Interviewer: How does a nanobody hold a mostly helical surface where proline, phenylalanine and leucine lie among charged and polar side chains? Our target is a fungal glutaredoxin domain-containing protein.

The target sequence is MPVKKLLLDLIQKNSTMVFSKSYCPFCNTAKKALSQHKYDFKALELDLEPNGDKIQAQLQALTGQTTVPNIFINQKHIGGCDALLKKLSLENV

The starting nanobody is EVQLVESGGGLVQTGGSLRLSCTASGSFISLLLMGWYRQVPGTQYELVAGISSSGNIIYEDSVKGRFTISRDNAKNTLYLQMNSLKPEDTGMYYCAGQDDGSAKASWGQGTQVTVSS

Predicted starting complex, target first:
């Protein structure tokens, strides 16, 4: 499936991958947190993608998560912004 | 559906202080994330500070040491203490929240903060 292949390729190719919506405040919060902790990340703005709804449905099928941001680090599903902030708080600096 | 109402904005001189409040109604207890965002007209929203239900906090670099975010879950209220205010802090300040099951954030209507020189 082209959408599923795109999704898996993005997760595999990027050490940190953020599935996002451009208007979402907590997506912006997650990106700020990653930058403050010196993570290089790729973001895909689902609201700007022609197949964004299909990509989001595949994310739900893969992870069980229906919300954005939907974050992967080193191909592991981290979760949303709350989960990211918790993970980063445990990383002293 | 959660309804958010901000208060505490106003006009203040450089170096002054303001305390913003955001009271949530409806399904507040399920809010996992809350935050304060600000906007100068014609720009995108900028994070000011965020706080999770478990107390993990993030600040925009320009406000660290001057602003303090806190939340009182028993009162369904989010606070932002703003000290040492600067003219560049001027903008419309919005409270936002996201619960565990919602794909879309809830926003308040905003409260104006104006810092004069």
């Amino acid at each position: 499936m082209p959408v599923k292949k795109l999704l898996l390729d993005l997760i595999q190719k990027n050490s940190t991958m953020v599935f996002s919506k451009s208007y979402c405040p907590f997506c912006n919060t997650a990106k700020k947190a990653l930058s403050q902790h010196k993570y290089d990340f790729k973001a895909l703005e689902l609201d700007l993608e022609p197949n964004g709804d299909k990509i989001q449905a595949q994310l739900q099928a893969l992870t069980g998560q229906t919300t954005v941001p939907n974050i992967f680090i080193n191909q592991k599903h981290i979760g949303g912004c709350d989960a990211l902030l918790k993970k980063l708080s445990l990383e002293n600096v | 559906e959660v309804q958010l109402v901000e208060s505490g904005g106003g006009l203040v001189q450089t170096g002054g202080s303001l305390r913003l409040s955001c009271t949530a109604s409806g399904s507040f207890i399920s809010l996992l994330l809350m935050g304060w965002y600000r906007q100068v007209p014609g720009t995108q929203y900028e994070l000011v500070a965020g706080i999770s239900s478990s107390g993990n906090i993030i600040y925009e670099d320009s406000v660290k040491g001057r602003f303090t975010i806190s939340r009182d879950n028993a009162k369904n209220t989010l606070y932002l203490q703003m000290n040492s205010l600067k003219p560049e802090d001027t903008g419309m300040y919005y409270c936002a929240g996201q619960d565990d099951g919602s794909a879309k954030a809830s926003w308040g209507q905003g409260t104006q903060v104006t810092v004069s020189s």

Designer: It has to cover the nonpolar patches while leaving polar groups with partners or access to water. Every structure and binding effect we discuss is a computational prediction, not a measurement. Numbering is sequential along each chain, with no antibody scheme. Changes are always in the binder, and each design is compared with the parent sequence, the best so far.

Interviewer: Take S52L+I58E in CDR2. S52 has no stable contact, while I58 rests against target K32, A33, Q36 and L85. How does this design compare with the parent sequence?

Designer: Its predicted binding falls far short, with no reliable pose. Putting a charge in place of a well-packed isoleucine could be costly, as could enlarging residue 52, but the pair doesn't separate them.

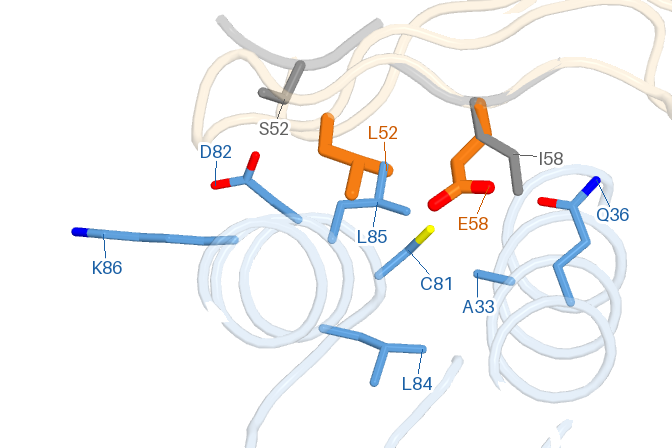
S52L+I58E overlaid on the parent pose near target A33, Q36, D82 and L85, with old side chains gray, new ones orange and target residues blue. These views use one predicted model apiece and draw its polar contacts as dashes; a bond that most other predictions lack is treated as absent in the text.

Interviewer: In CDR3, Q98 lies against target F26 and hydrogen bonds to the backbone of target V68. Does Q98W weaken or strengthen the grip?

Designer: It greatly weakens the predicted grip, and the model finds no convincing placement. The rigid indole probably cannot fit where the slender amide does.

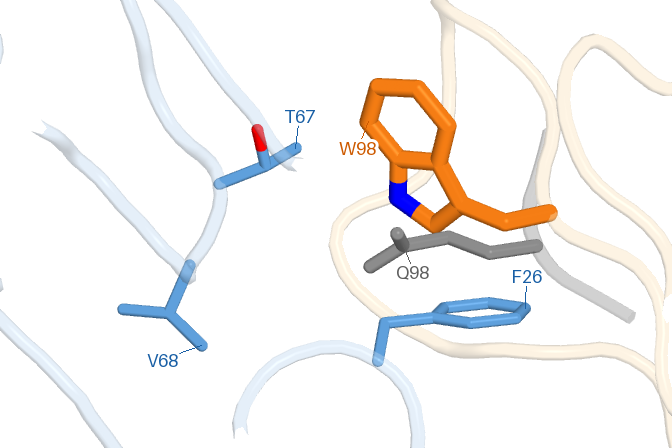
Q98W with target F26, T67 and V68.

Interviewer: What is the expected outcome of S52Y alone, at that serine with no lasting contact?

Designer: Binding is likely much impaired, and the pose becomes uncertain. I infer that a residue can lack contacts and still have too little room for a ring.

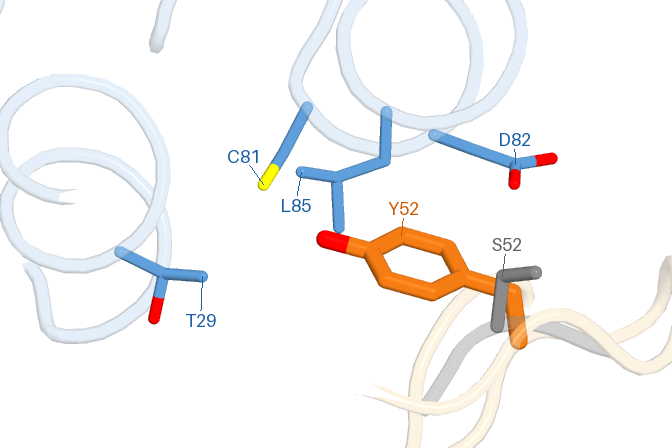
S52Y with target T29, C81, D82 and L85.

Interviewer: M34 in CDR1 only grazes target F26. Would M34L+S52Y disrupt binding?

Designer: Yes, severely in the prediction, again without a dependable pose. S52Y does that alone, so we learn only that M34L doesn't rescue it.

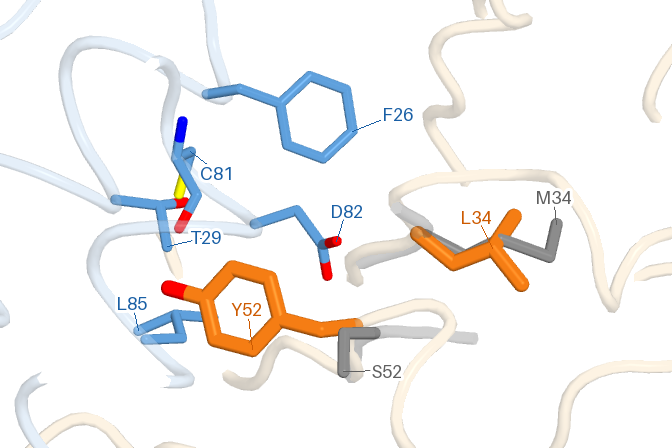
M34L+S52Y overlaid on the parent pose near target F26, T29, C81, D82 and L85.

Interviewer: A96 in CDR3 sits against target P25 and F26. How does A96V compare?

Designer: It is predicted to outperform the parent sequence, and it is carried forward. Valine touches the same two rings, and its extra methyl groups probably fill the nonpolar space beside them more fully.

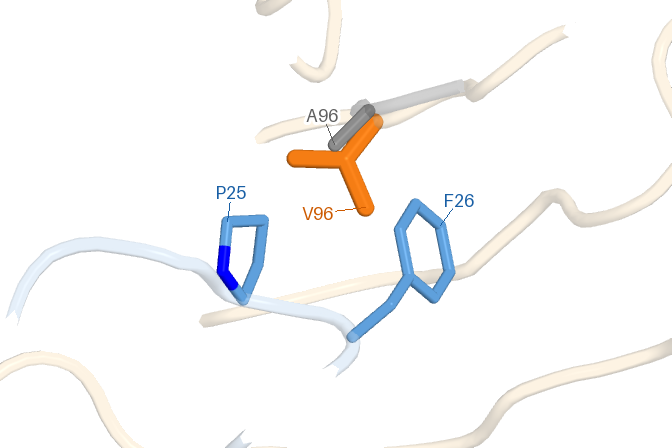
A96V with target P25 and F26.

Interviewer: In this parent sequence, Q98 still leans on target F26. Does Q98L loosen or tighten the hold?

Designer: The modelled hold is far looser, with no trustworthy pose. Both leucine and tryptophan lose out here, so hydrophobicity isn't enough beside F26. Glutamine's shape and polar tip may both matter.

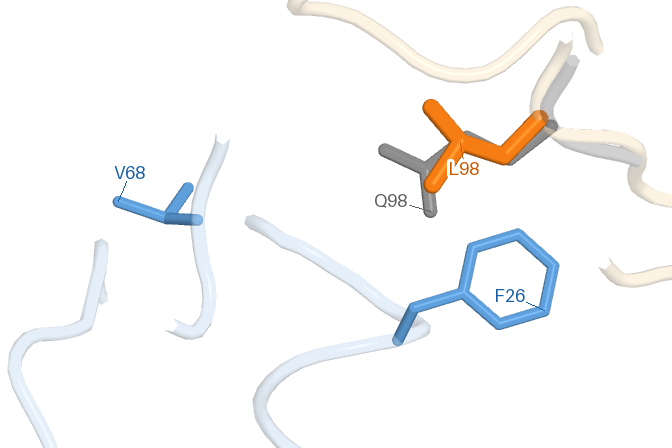
Q98L with target F26 and V68.

Interviewer: L32 in CDR1 brushes target D82, and D100 in CDR3 has no regular partner. What should we expect from L32V+D100P?

Designer: Binding is likely impaired. V32 still brushes D82 and P100 finds no partner, so the contacts don't explain it. Either change might alter the shape of its loop.

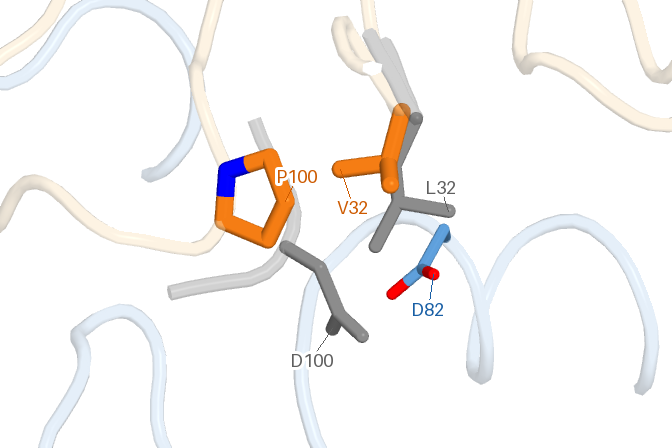
L32V+D100P with target D82.

Interviewer: G97 in CDR3 makes only glancing contact with target F26. Would G97R disrupt binding?

Designer: Yes, predicted binding is weaker. Arginine adds nothing to that faint contact. The loop may need glycine's small size or backbone freedom.

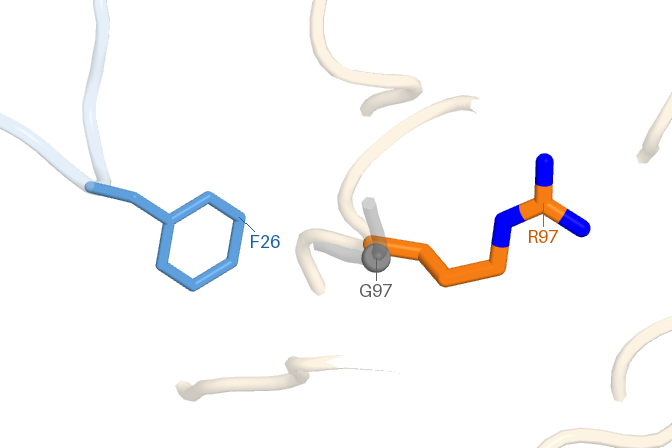
G97R with target F26.

Interviewer: Y59 in CDR2 hydrogen bonds through its backbone to target Q36, and D100 has no steady partner. How does Y59F+D100S compare?

Designer: It closely matches the parent sequence in predicted affinity and isn't adopted. F59 keeps the backbone bond, which needs no tyrosine hydroxyl, and S100 stays unengaged.

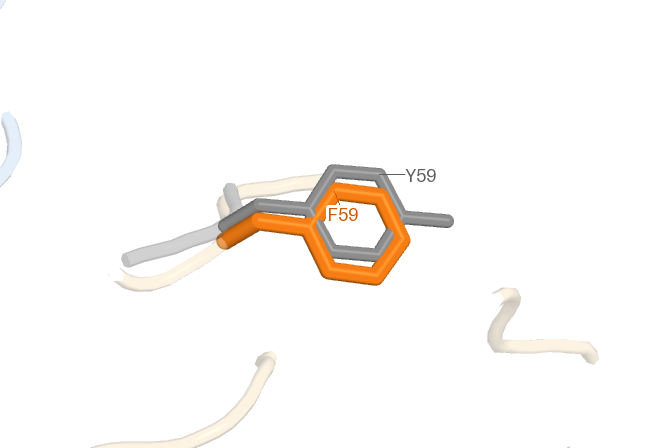
Y59F, with no target residue close enough to be drawn.

Interviewer: L33 in CDR1 nestles against target F26, C81 and D82. Does L33R weaken or strengthen the grip?

Designer: The computed grip is much weaker, and no pose is credible. Although D82 offers an opposite charge, burying a bulky guanidinium beside F26 and C81 probably costs more than it could repay.

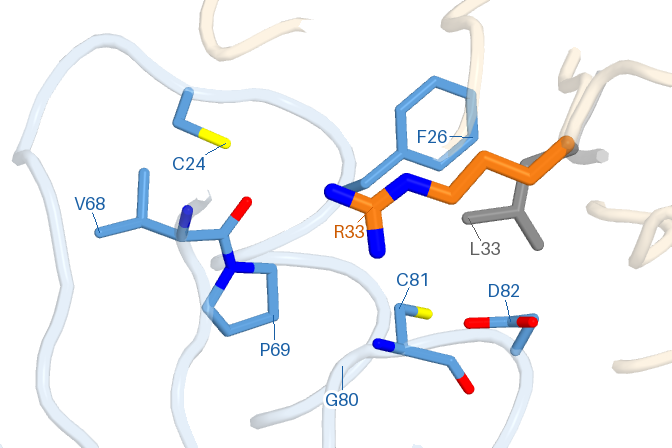
L33R overlaid on the parent pose near target F26, V68, C81 and D82.

Interviewer: What is the outlook for L33F+D100H, replacing that same packed leucine and the unpartnered aspartate?

Designer: Binding is likely far poorer, without a settled pose. I suspect the stiff ring at 33 fits badly, but the histidine's share is unknown.

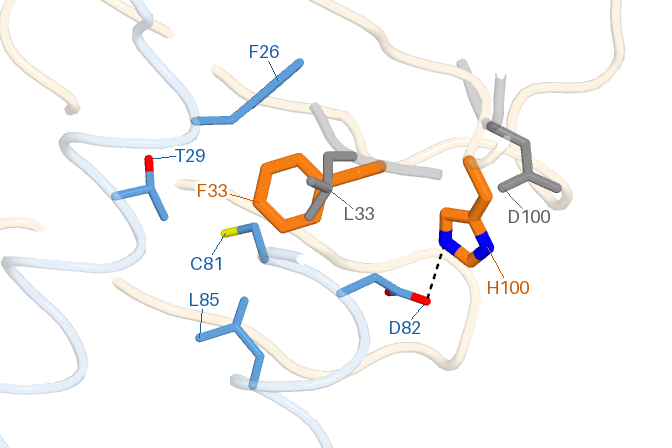
L33F+D100H with target F26, T29, C81, D82 and L85.

Interviewer: Would L33M disrupt binding at leucine's spot against target F26, C81 and D82?

Designer: No, it enhances predicted binding and joins the parent sequence. Methionine keeps those contacts and reaches target L85. Binder L32 and S52 now also pack against target D82, and binder N56 against target K86. A flexible, unbranched, uncharged chain seems to let the surfaces settle closer.

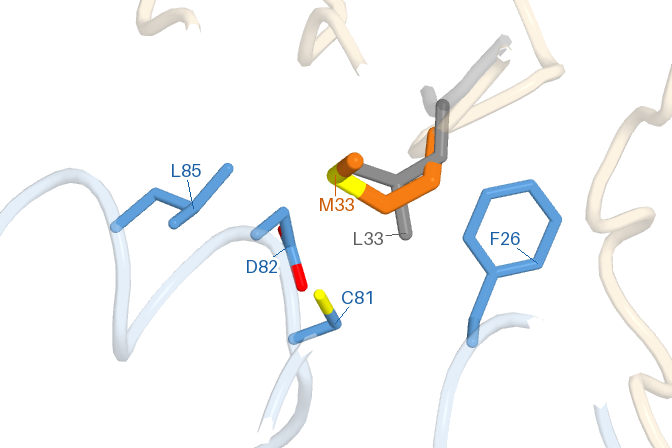
L33M with target F26, C81, D82 and L85.

Interviewer: How does G97L compare, given the glycine's light touch on target F26?

Designer: It falls far below the parent sequence in the prediction. L97 still only skims F26. Binder S53 gains hydrogen bonds to target D82, but binder L32 loses its packing there, and framework Y37 loses a hydrogen bond to target N28. As with arginine, a side chain here may strain the loop, in this case shifting the wider interface.

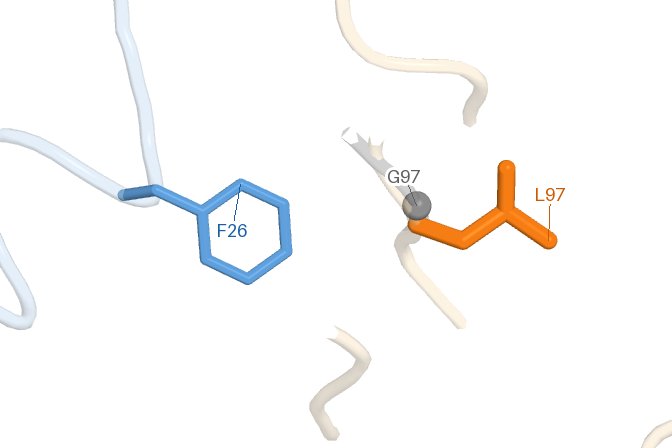
G97L with target F26.

Interviewer: Does Y59L weaken or strengthen the grip, where the tyrosine's backbone bonds to target Q36?

Designer: Neither, the predicted grip is essentially unchanged, and the parent sequence stays. The bond survives, suggesting that the target doesn't need an aromatic ring here.

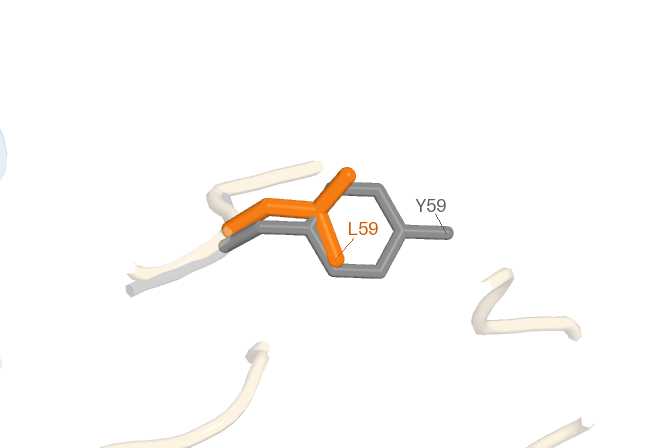
Y59L, with no target residue near enough to show.

Interviewer: Neither S30 in CDR1 nor K104 in CDR3 keeps a contact with the target. What is expected of S30R+K104D?

Designer: Binding is likely improved, and both changes are kept. R30 stays unengaged, D104 just grazes target Y23, and binder V96 loses its packing on target P25. That doesn't account for the gain. The altered charges might help, but neither change can be credited separately.

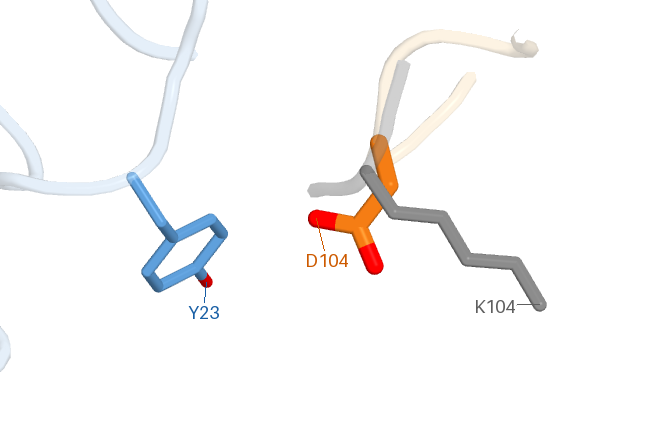
K104D with target Y23.

Interviewer: S52 now rests on target D82, and A105 in CDR3 on target P25 and F26. Would S52R+A105M disrupt binding?

Designer: Yes, heavily in the model, which offers no reliable pose. Both changes put long chains where small ones already touch the target, so crowding at either is plausible.

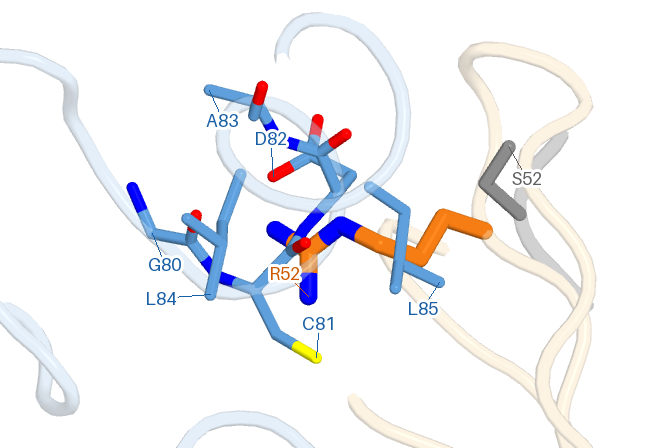
S52R overlaid on the parent pose near target C81, D82 and L85.

Interviewer: How does S52T compare, replacing the serine that sits against target D82?

Designer: It falls short in predicted affinity. Threonine keeps D82 and adds target L85, while binder I58 gains target T29 and binder V96 regains target P25. More contacts needn't mean a better fit. Since every larger residue tried at 52 appears in a poorer design, even one methyl group may be too much.

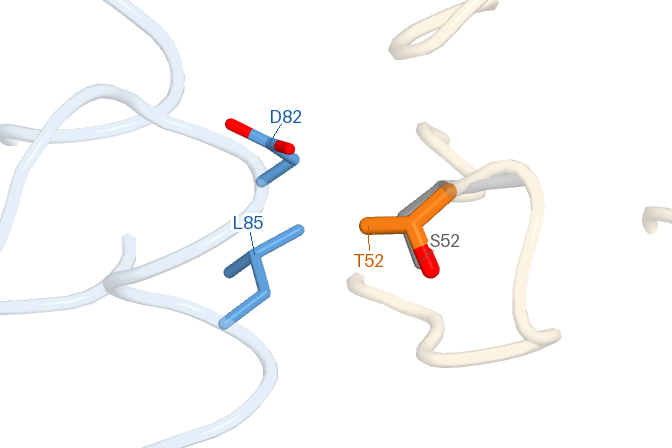
S52T with target D82 and L85.

Interviewer: Which design is best overall?

Designer: The one carrying S30R+L33M+A96V+K104D. It is predicted to bind far better than the start, with a confidently modelled interface.

Its sequence is EVQLVESGGGLVQTGGSLRLSCTASGSFIRLLMMGWYRQVPGTQYELVAGISSSGNIIYEDSVKGRFTISRDNAKNTLYLQMNSLKPEDTGMYYCVGQDDGSADASWGQGTQVTVSS

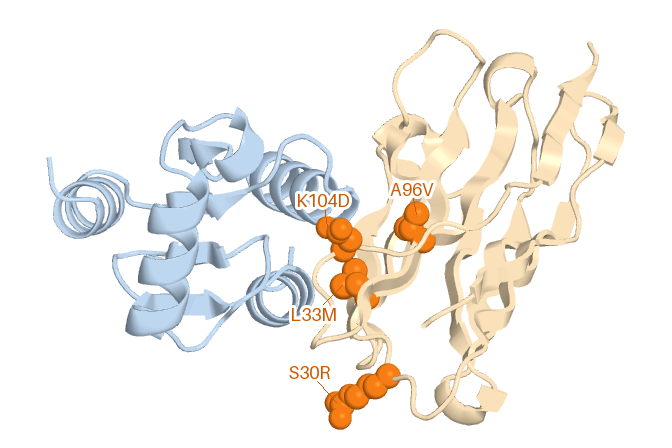
The whole final complex, with the target pale blue, the binder pale orange and side chains that differ from the start as orange spheres.

Interviewer: What does this target want from a binder?

Designer: The predictions favor closely fitted nonpolar cover around target P25 and F26. Valine at binder 96 meets F26, A105 meets both rings, and framework Y37 and W107 lie against P25. Flexible methionine at 33 spans target F26, C81, D82 and L85. Glutamine suits 98, where it touches F26 and bonds to the target V68 backbone.

Along the target helices, binder L47 covers T29 and K32, and binder I58 covers K32, A33, Q36 and L85. Polar groups complete the modelled interface. Binder Y37 hydrogen bonds to target N28, T29 and the P25 backbone, and binder N56 to target S89. Binder E60 and D61 form salt bridges with target K32, while D61 and the backbone of 59 bond to target Q36. These contacts are mostly untested by single changes, though 59 tolerates phenylalanine or leucine.

The predictions also favor arginine at 30 and aspartate at 104 as a pair, for unclear reasons, and keeping serine at 52 and glycine at 97. They argue against added bulk at those two small residues, leucine or tryptophan at 98, and arginine or possibly a rigid ring at 33.